The target is a peptidase S24/S26A/S26B/S26C domain-containing protein from an Acidobacteriota bacterium, or possibly one domain of it. Its binding site is mostly strands and loops, mixing hydrophobic and charged side chains.

Target sequence: MESTKSGNFTGFPSPAEEYRQAELNLQNLLVRSPLSTFFVRFEGDAMNGEKIFDQDLLIIERGEEYLDGQIVMAFINGQRLIRKLRRSEEGLWLCPANERYAEIAITEDVQIFGRVIHSITHHLRKFRDIRERPVC

The 70-residue starting minibinder: QSYYSKEYDARISDEDLKALFENFKKNIKTVKELEEAAEFFKQLMEADGDDLAKKYLDRFKELKKELEKQ

Predicted starting complex, target first:
């Protein structure tokens, strides 16, 4: 049985395609470069508008350059913040996604450690009481 | 809420730092990769003052010796 690499036949999965699906690994799916990627726990509500919620696990990827609109982790004056990067005529800004928080101008005392590439919300965290009655 | 509380959106615990180092140890294959990882830990220590990151500098030196024997 010859097995040749054929073109893009998509109607019928092969055994090799099923094998690849069974090898799903979340690190391989979510992490592009393990040596430049790390995890942090998000705290608070400053980024709710970008769908980043309290206690979310954030996957942070280090970069050498960052683009307008990327969500970054920055360290400033003893504070570790998660904010959206915004460029304007007046400079570079760390922007919240919550109207209760102010934008912060980026100065020389700001260090950016990476960009958020994923946020992961744990939806079962609040179900700790085994006495809760299941509905099914 | 408190003026004396640091405002943190992101927390990196001692356990998180341990996990980060172990992940680097498993994935570092070259001296160049090791030097990049060590530089990241150094920047983390300088930016955050985290004593655990400083402890890992010596462990990177030991890992470098092991890589150089390959």
């Amino acid at each position: 049985m010859e097995s040749t690499k054929s073109g893009n036949f998509t109607g019928f999965p092969s055994p090799a395609e099923e094998y690849r699906q069974a090898e799903l690994n979340l690190q391989n799916l979510l992490v592009r470069s393990p040596l430049s990627t790390f995890f942090v726990r998000f705290e608070g509500d400053a980024m709710n508008g970008e769908k980043i919620f309290d206690q979310d696990l954030l996957i942070i990827e280090r970069g050498e350059e960052y683009l307008d609109g990327q969500i970054v982790m920055a360290f400033i004056n003893g504070q570790r913040l998660i904010r959206k990067l915004r460029r304007s005529e007046e400079g570079l800004w760390l922007c919240p996604a919550n109207e209760r928080y102010a934008e912060i101008a980026i100065t020389e005392d700001v260090q950016i450690f990476g960009r958020v590439i994923h946020s992961i919300t744990h939806h079962l965290r609040k179900f700790r009481d085994i006495r809760e009655r299941p509905v099914c | 809420q408190s003026y004396y509380s640091k405002e943190y959106d992101a927390r990196i615990s001692d356990e998180d730092l341990k996990a980060l180092f172990e992940n680097f140890k498993k994935n570092i294959k070259t001296v160049k990769e090791l030097e990049e990882a060590a530089e990241f830990f150094k920047q983390l220590m300088e930016a955050d003052g985290d004593d655990l990151a400083k402890k890992y500098l010596d462990r990177f030196k030991e890992l470098k010796k092991e890589l150089e024997k390959q």

All structures and outcomes here come from computation, and none from experiment. Each design mutates the parent, meaning the best design so far. Residues belong to the binder unless marked as the target's.

## Design 1

Problem: What happens with asparagine in place of Glu7, aspartate in place of Asn23 and glutamine in place of Glu36? Loop residue Glu7 rests against target Gln79. In the helices, Asn23 hydrogen-bonds to the backbone of target Pro34, and Glu36 grazes target Arg62.

Solution: This is a far poorer predicted binder. It has no reliable pose, so contacts cannot tell us which mutation is responsible.

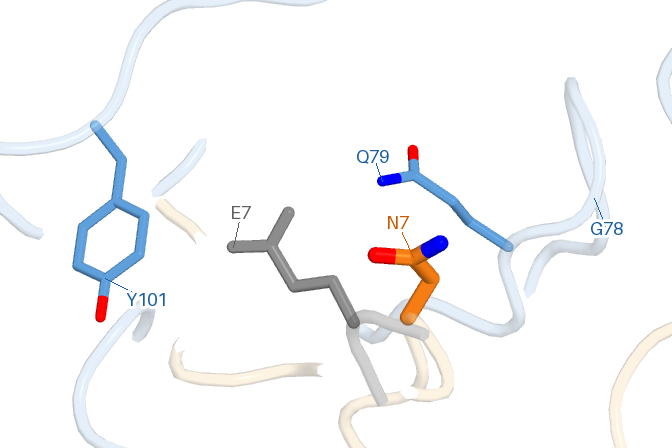
Asparagine (orange) in place of Glu7 (gray), with target Gly78, Gln79 and Tyr101 (blue). These views use one predicted model apiece and draw its polar contacts as dashes; the description keeps to bonds found in a majority of the models.

## Design 2

Problem: Gln43, in helix 2, contacts target Phe113, and Ala47, in the following loop, contacts target Phe75. What about glutamate in place of Gln43 and glycine in place of Ala47?

Solution: Predicted binding is about the same, and the parent stays. Glu43, similar in shape to glutamine, still meets target Phe113, while Gly47 only brushes target Phe75.

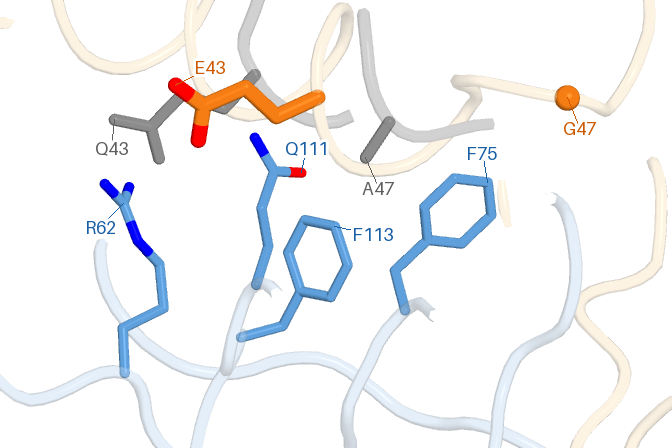
Glu43 and Gly47 mutations, with target Phe75 and Phe113.

## Design 3

Problem: Does aspartate in place of Glu7, beside target Gln79, matter?

Solution: It makes a comparable predicted binder and is not kept. The shorter acid still reaches target Gln79, suggesting that glutamate's extra length adds little.

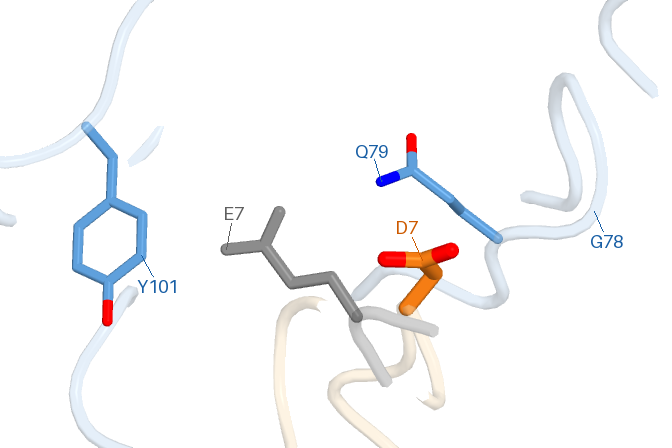
Aspartate in place of Glu7, with target Gln79.

## Design 4

Problem: Glu7 touches target Gln79, and Phe40, in helix 2, lies against target Phe38, Arg62 and Phe113. What follows from glycine in place of Glu7 and methionine in place of Phe40?

Solution: A better predicted binder results and becomes the parent. Gly7 makes only glancing contacts, Met40 meets target Ser36, Phe38 and Arg62, and Arg11 gains a hydrogen bond to target Gln55. Glycine may free the loop, or flexible methionine may fit more easily than a ring.

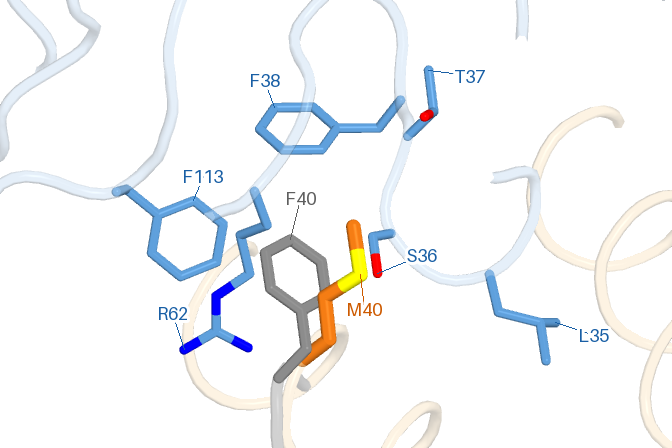
Methionine in place of Phe40, with target Ser36, Phe38, Arg62 and Phe113.

## Design 5

Problem: Loop residue Asp9 contacts target Phe42, Leu81 and Ile82, hydrogen-bonds to the target backbone at Glu43, Arg80 and Ile82, and forms a salt bridge with target Arg83. How does glutamate in place of Asp9 fare?

Solution: The prediction hardly moves, and the parent stays. Despite new contacts near the binder's N-terminus, the result probably reflects Glu9 preserving the same hydrogen bonds and salt bridge.

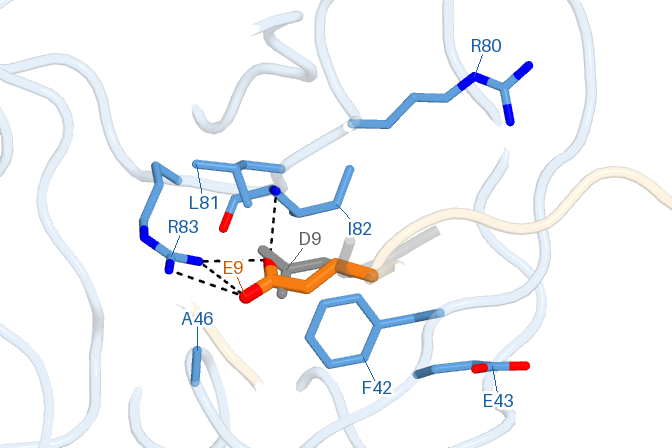
Glutamate in place of Asp9, with target Phe42, Ile82 and Arg83.

## Design 6

Problem: What about valine in place of Tyr3, leucine in place of Asn23 and glutamate in place of Asp48? Tyr3, in the N-terminal loop, leans on target Ile104, Asn23 grazes target Gln27, and loop residue Asp48 pairs with target Arg80.

Solution: The combination is a poorer predicted binder. Leu23 and Glu48 retain those contacts, but Val3 has no lasting partner, perhaps because it lacks tyrosine's reach.

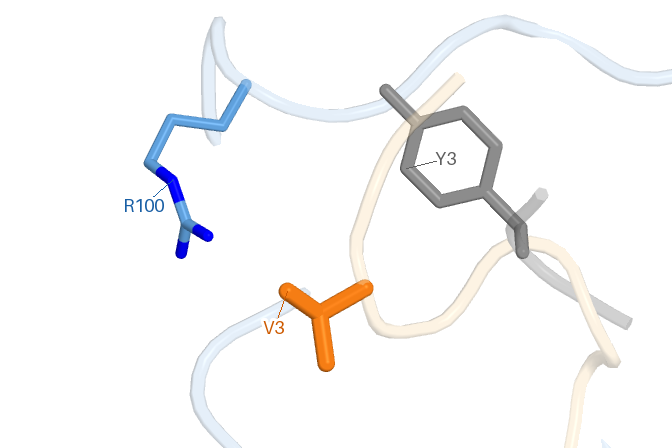
Valine in place of Tyr3, with target Arg100 and the parent overlaid on the new pose.

## Design 7

Problem: Phe24, in helix 1, contacts target Leu35. Leu44, in helix 2, sits against target Phe38 and Phe113, its backbone hydrogen-bonded to target Arg80. What do methionine in place of Phe24 and tyrosine in place of Leu44 do?

Solution: They give a far poorer predicted binder. Met24 keeps its contact and Tyr44 also reaches target Phe75, but the hydrogen bond disappears and Ile12 loses target Arg80. The larger ring may crowd that arginine.

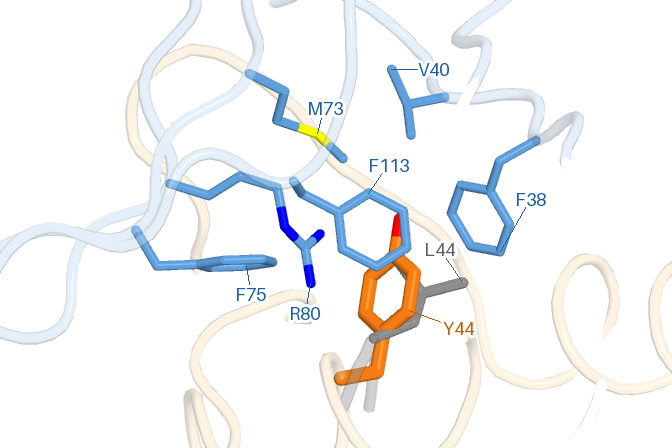
Tyrosine in place of Leu44, with target Phe38, Phe75, Arg80 and Phe113.

## Design 8

Problem: Phe24 touches target Leu35, while Met40 and Leu44 share target Phe38. What happens with leucine in place of Phe24 and glutamate in place of both Met40 and Leu44?

Solution: The design is a far poorer predicted binder, with no dependable placement on the target. Burying two charges against an aromatic surface is a likely cause.

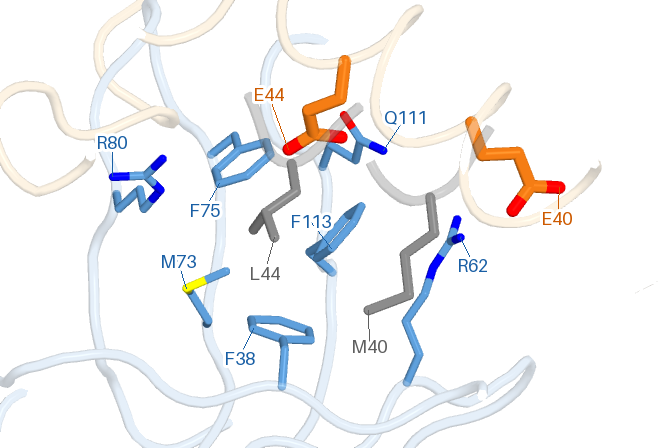
Glu40 and Glu44 mutations overlaid on the parent's pose, with target Phe38 and Phe113.

## Design 9

Problem: Tyr3 contacts target Ile104, and Ile12, later in the loop, contacts target Val40 and Arg80. How do isoleucine in place of Tyr3 and tyrosine in place of Ile12 fare?

Solution: Together they make a much poorer predicted binder. Ile3 loses its hold, while Tyr12 keeps both neighbours and hydrogen-bonds to the backbone of target Phe39. These contacts do not fully explain so large a drop.

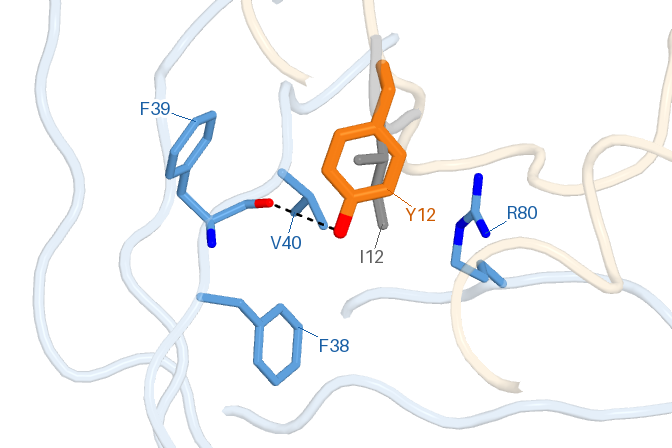
Tyrosine in place of Ile12, with target Phe39, Val40 and Arg80.

## Design 10

Problem: What about phenylalanine in place of Tyr3, beside target Ile104, and asparagine in place of Met45, which grazes target Arg80 from helix 2?

Solution: This is a poorer predicted binder. Neither new residue holds a contact, and Leu44 loses its hydrogen bond to target Arg80. Tyrosine's hydroxyl may matter, or asparagine may unsettle the helix.

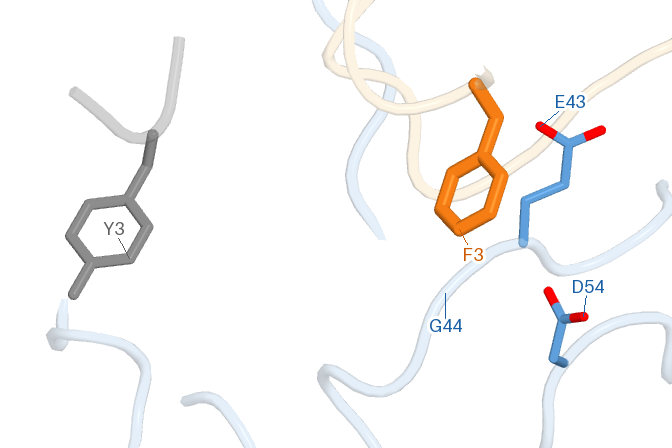
Phenylalanine in place of Tyr3, with target Glu43, Gly44 and Asp54 and the parent overlaid on the new pose.

## Design 11

Problem: What follows from glutamate in place of both Gly7 and Gln43, plus glycine in place of Ala47? Gly7 and Ala47 both skim the region around target Arg80, while Gln43 touches target Phe113 and hydrogen-bonds to target Arg62.

Solution: A poorer predicted binder emerges, despite a salt bridge from Glu43 to target Arg62 and a backbone hydrogen bond from Glu7 to target Gln79. Gly47 loses contact. Since Glu43 and Gly47 were neutral together in design 2, losing Gly7 may be the cost, though the parent differs.

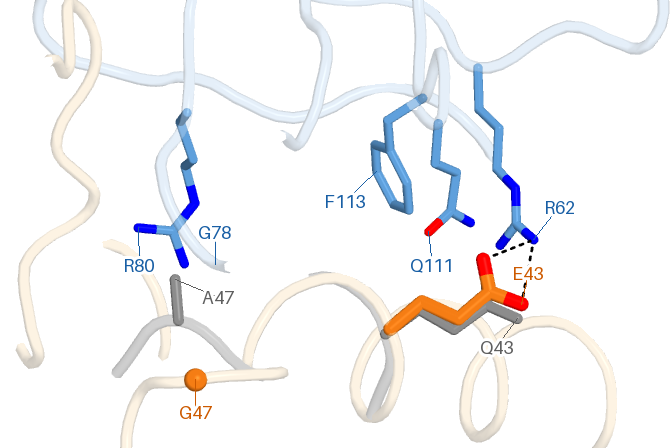
Glu43 and Gly47 mutations, with target Arg62, Arg80 and Phe113.

## Design 12

Problem: Loop residue Tyr8 rests on target Gln79, and Asp9 pairs with target Arg83. What do phenylalanine in place of Tyr8 and glutamate in place of Asp9 do?

Solution: Predicted binding is essentially unchanged, and neither is kept. Glu9 holds the salt bridge but drops the backbone bond to target Arg80. Phe8 only skims the target, suggesting that tyrosine's contact is dispensable.

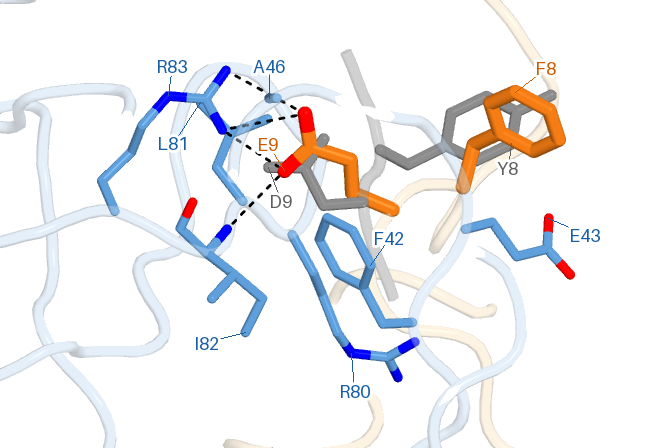
Phe8 and Glu9 mutations, with target Glu43, Arg80 and Arg83.

## Design 13

Problem: Asp16, in helix 1, just reaches target Arg41. What happens with leucine in place of Asp16?

Solution: This single mutation gives a better predicted binder and is carried forward. Leu16 settles against target Phe39, Val40 and Leu57, probably covering a hydrophobic patch that suited the charged aspartate poorly.

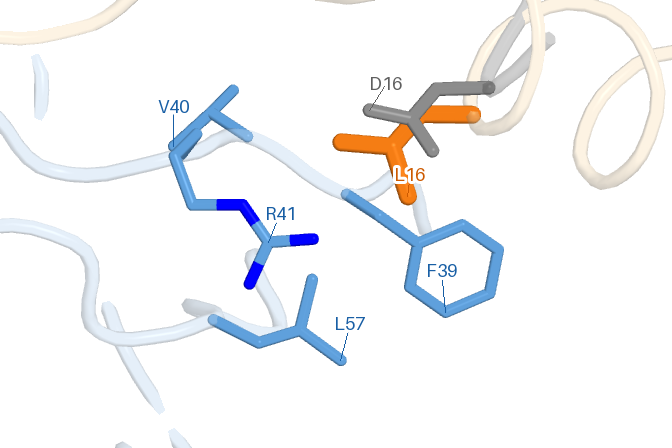
Leucine in place of Asp16, with target Phe39, Val40 and Leu57.

## Design 14

Problem: Ala47 lightly touches target Phe75, Gly78 and Arg80. How does aspartate in place of Ala47 fare?

Solution: It makes a poorer predicted binder. Asp47 finds no stable partner, even in target Arg80. A carboxylate may prefer water to the edge of an aromatic patch.

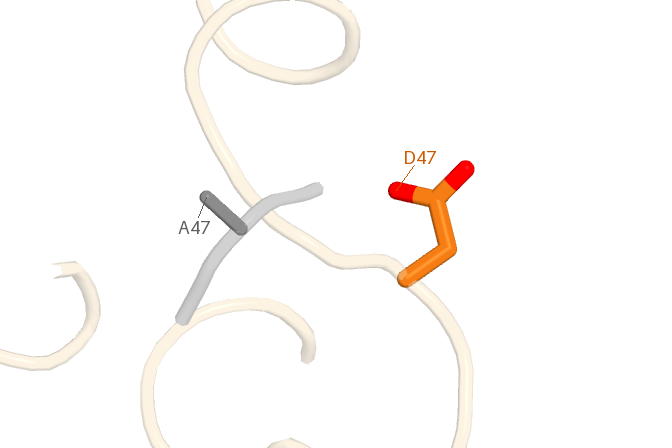
Aspartate in place of Ala47, with the parent overlaid on the new pose.

## Design 15

Problem: Asp9 pairs with target Arg83, and Ile12 lies against target Val40 and Arg80. What about lysine in place of Asp9 and phenylalanine in place of Ile12?

Solution: The result is a far poorer predicted binder whose pose is uncertain. Lysine plausibly repels target Arg83, and a ring at position 12, also present in design 9, may be too bulky.

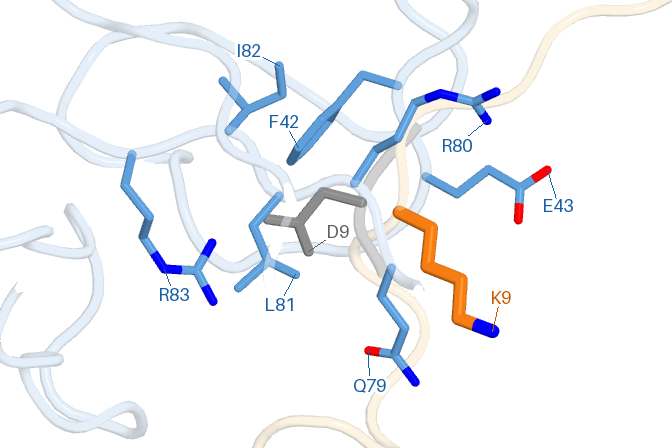
Lysine in place of Asp9, with target Glu43 and Arg83.

## Design 16

Problem: What follows from glutamine in place of Tyr8, glutamate in place of Asp9 and lysine in place of Glu46? Tyr8 contacts target Gln79, Asp9 pairs with target Arg83, and Glu46, ending helix 2, has no regular partner.

Solution: This better predicted binder becomes the parent. Gln8 adds a hydrogen bond to the backbone of target Arg80, and Glu9 keeps the salt bridge. Lys46 lies on target Phe75 and hydrogen-bonds to target Gln111, while Gln1 engages target Glu99 through Tyr101. Glu9 alone was neutral earlier, so the gain may come from Gln8, Lys46 or the combination.

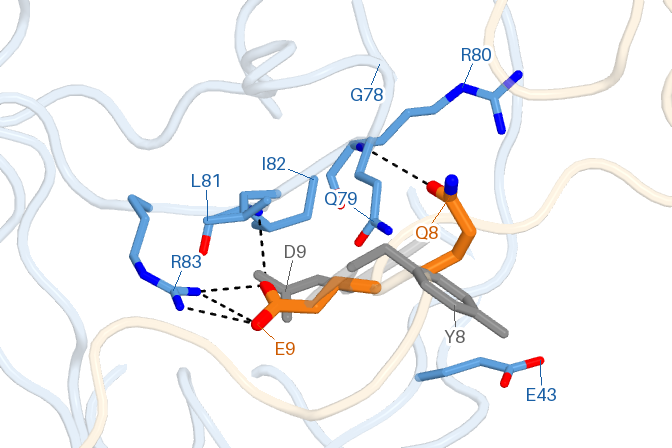
Gln8 and Glu9 mutations, with target Gln79, Arg80 and Arg83.

## Design 17

Problem: Loop residue Tyr4 covers target Leu81 and Ile104, and Asp48 pairs with target Arg80. What do asparagine in place of Tyr4 and glutamate in place of Asp48 do?

Solution: They yield a poorer predicted binder. The salt bridge survives, but Asn4 merely grazes target Gln79 and Gln1 loses contacts. Removing the ring may loosen the N-terminus, although Glu48, shared with design 6, could also contribute.

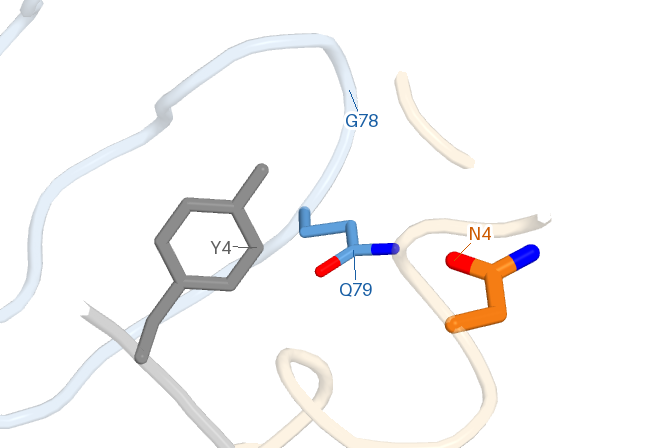
Asparagine in place of Tyr4, with target Gly78 and Gln79 and the parent overlaid on the new pose.

## Design 18

Problem: Lys61, in helix 3, makes no consistent target contact. Does glutamate in place of Lys61 matter?

Solution: Predicted binding stays level, and the parent remains. Glu61 also lacks a partner, so the charge reversal is probably too distant to count.

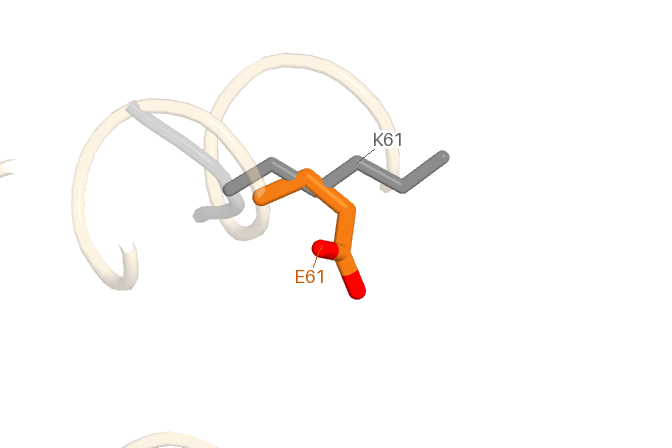
Glutamate in place of Lys61.

## Design 19

Problem: Loop residue Ser5 brushes target Glu43, Arg83 and Tyr101. What about alanine in place of Ser5?

Solution: It gives a similar predicted binder and is not kept. Ala5 only skims target Gln79 and Tyr101, suggesting that serine's hydroxyl contributes little.

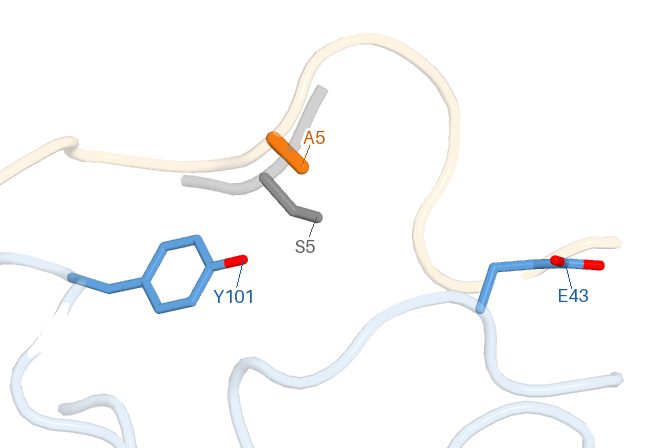
Alanine in place of Ser5, with target Glu43 and Tyr101.

## What the target wants

The best overall is design 16, a far better predicted binder than the start: QSYYSKGQEARISDELLKALFENFKKNIKTVKELEEAAEMFKQLMKADGDDLAKKYLDRFKELKKELEKQ

It carries Gly7, Gln8, Glu9, Leu16, Met40 and Lys46, and its interface is modelled with confidence.

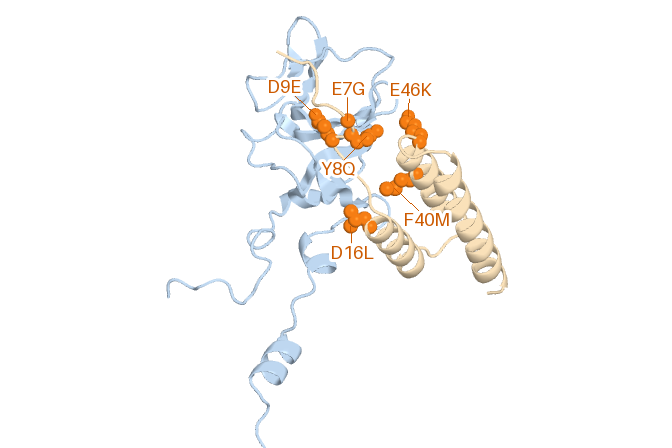
The final complex, with the target pale blue, the binder pale orange and mutated side chains as orange spheres.

The predictions favor an extended N-terminal loop that hydrogen-bonds to the target's backbone. Within it, they favor tyrosines at 3 and 4 against target Ile104, either acid at 9 facing target Arg83, and isoleucine at 12 against target Val40. Gly7 and Gln8 accompany improvements, though neither is tested alone.

From the helices, the preference is for nonaromatic hydrophobic side chains at 16, 40 and 44. Leu16, on target Phe39, Val40 and Leu57, is the clearest single gain, while Met40 and Leu44 cover target Phe38 and Phe113. Nearby, Lys46 reaches target Gln111, small Ala47 fits against target Phe75, and Asp48 pairs with target Arg80.

The predictions disfavor aspartate at 47. On the less direct evidence of combined mutations, they also disfavor replacing Tyr3 or Tyr4, lysine at 9, rings at 12 or 44, and acids at 40 and 44.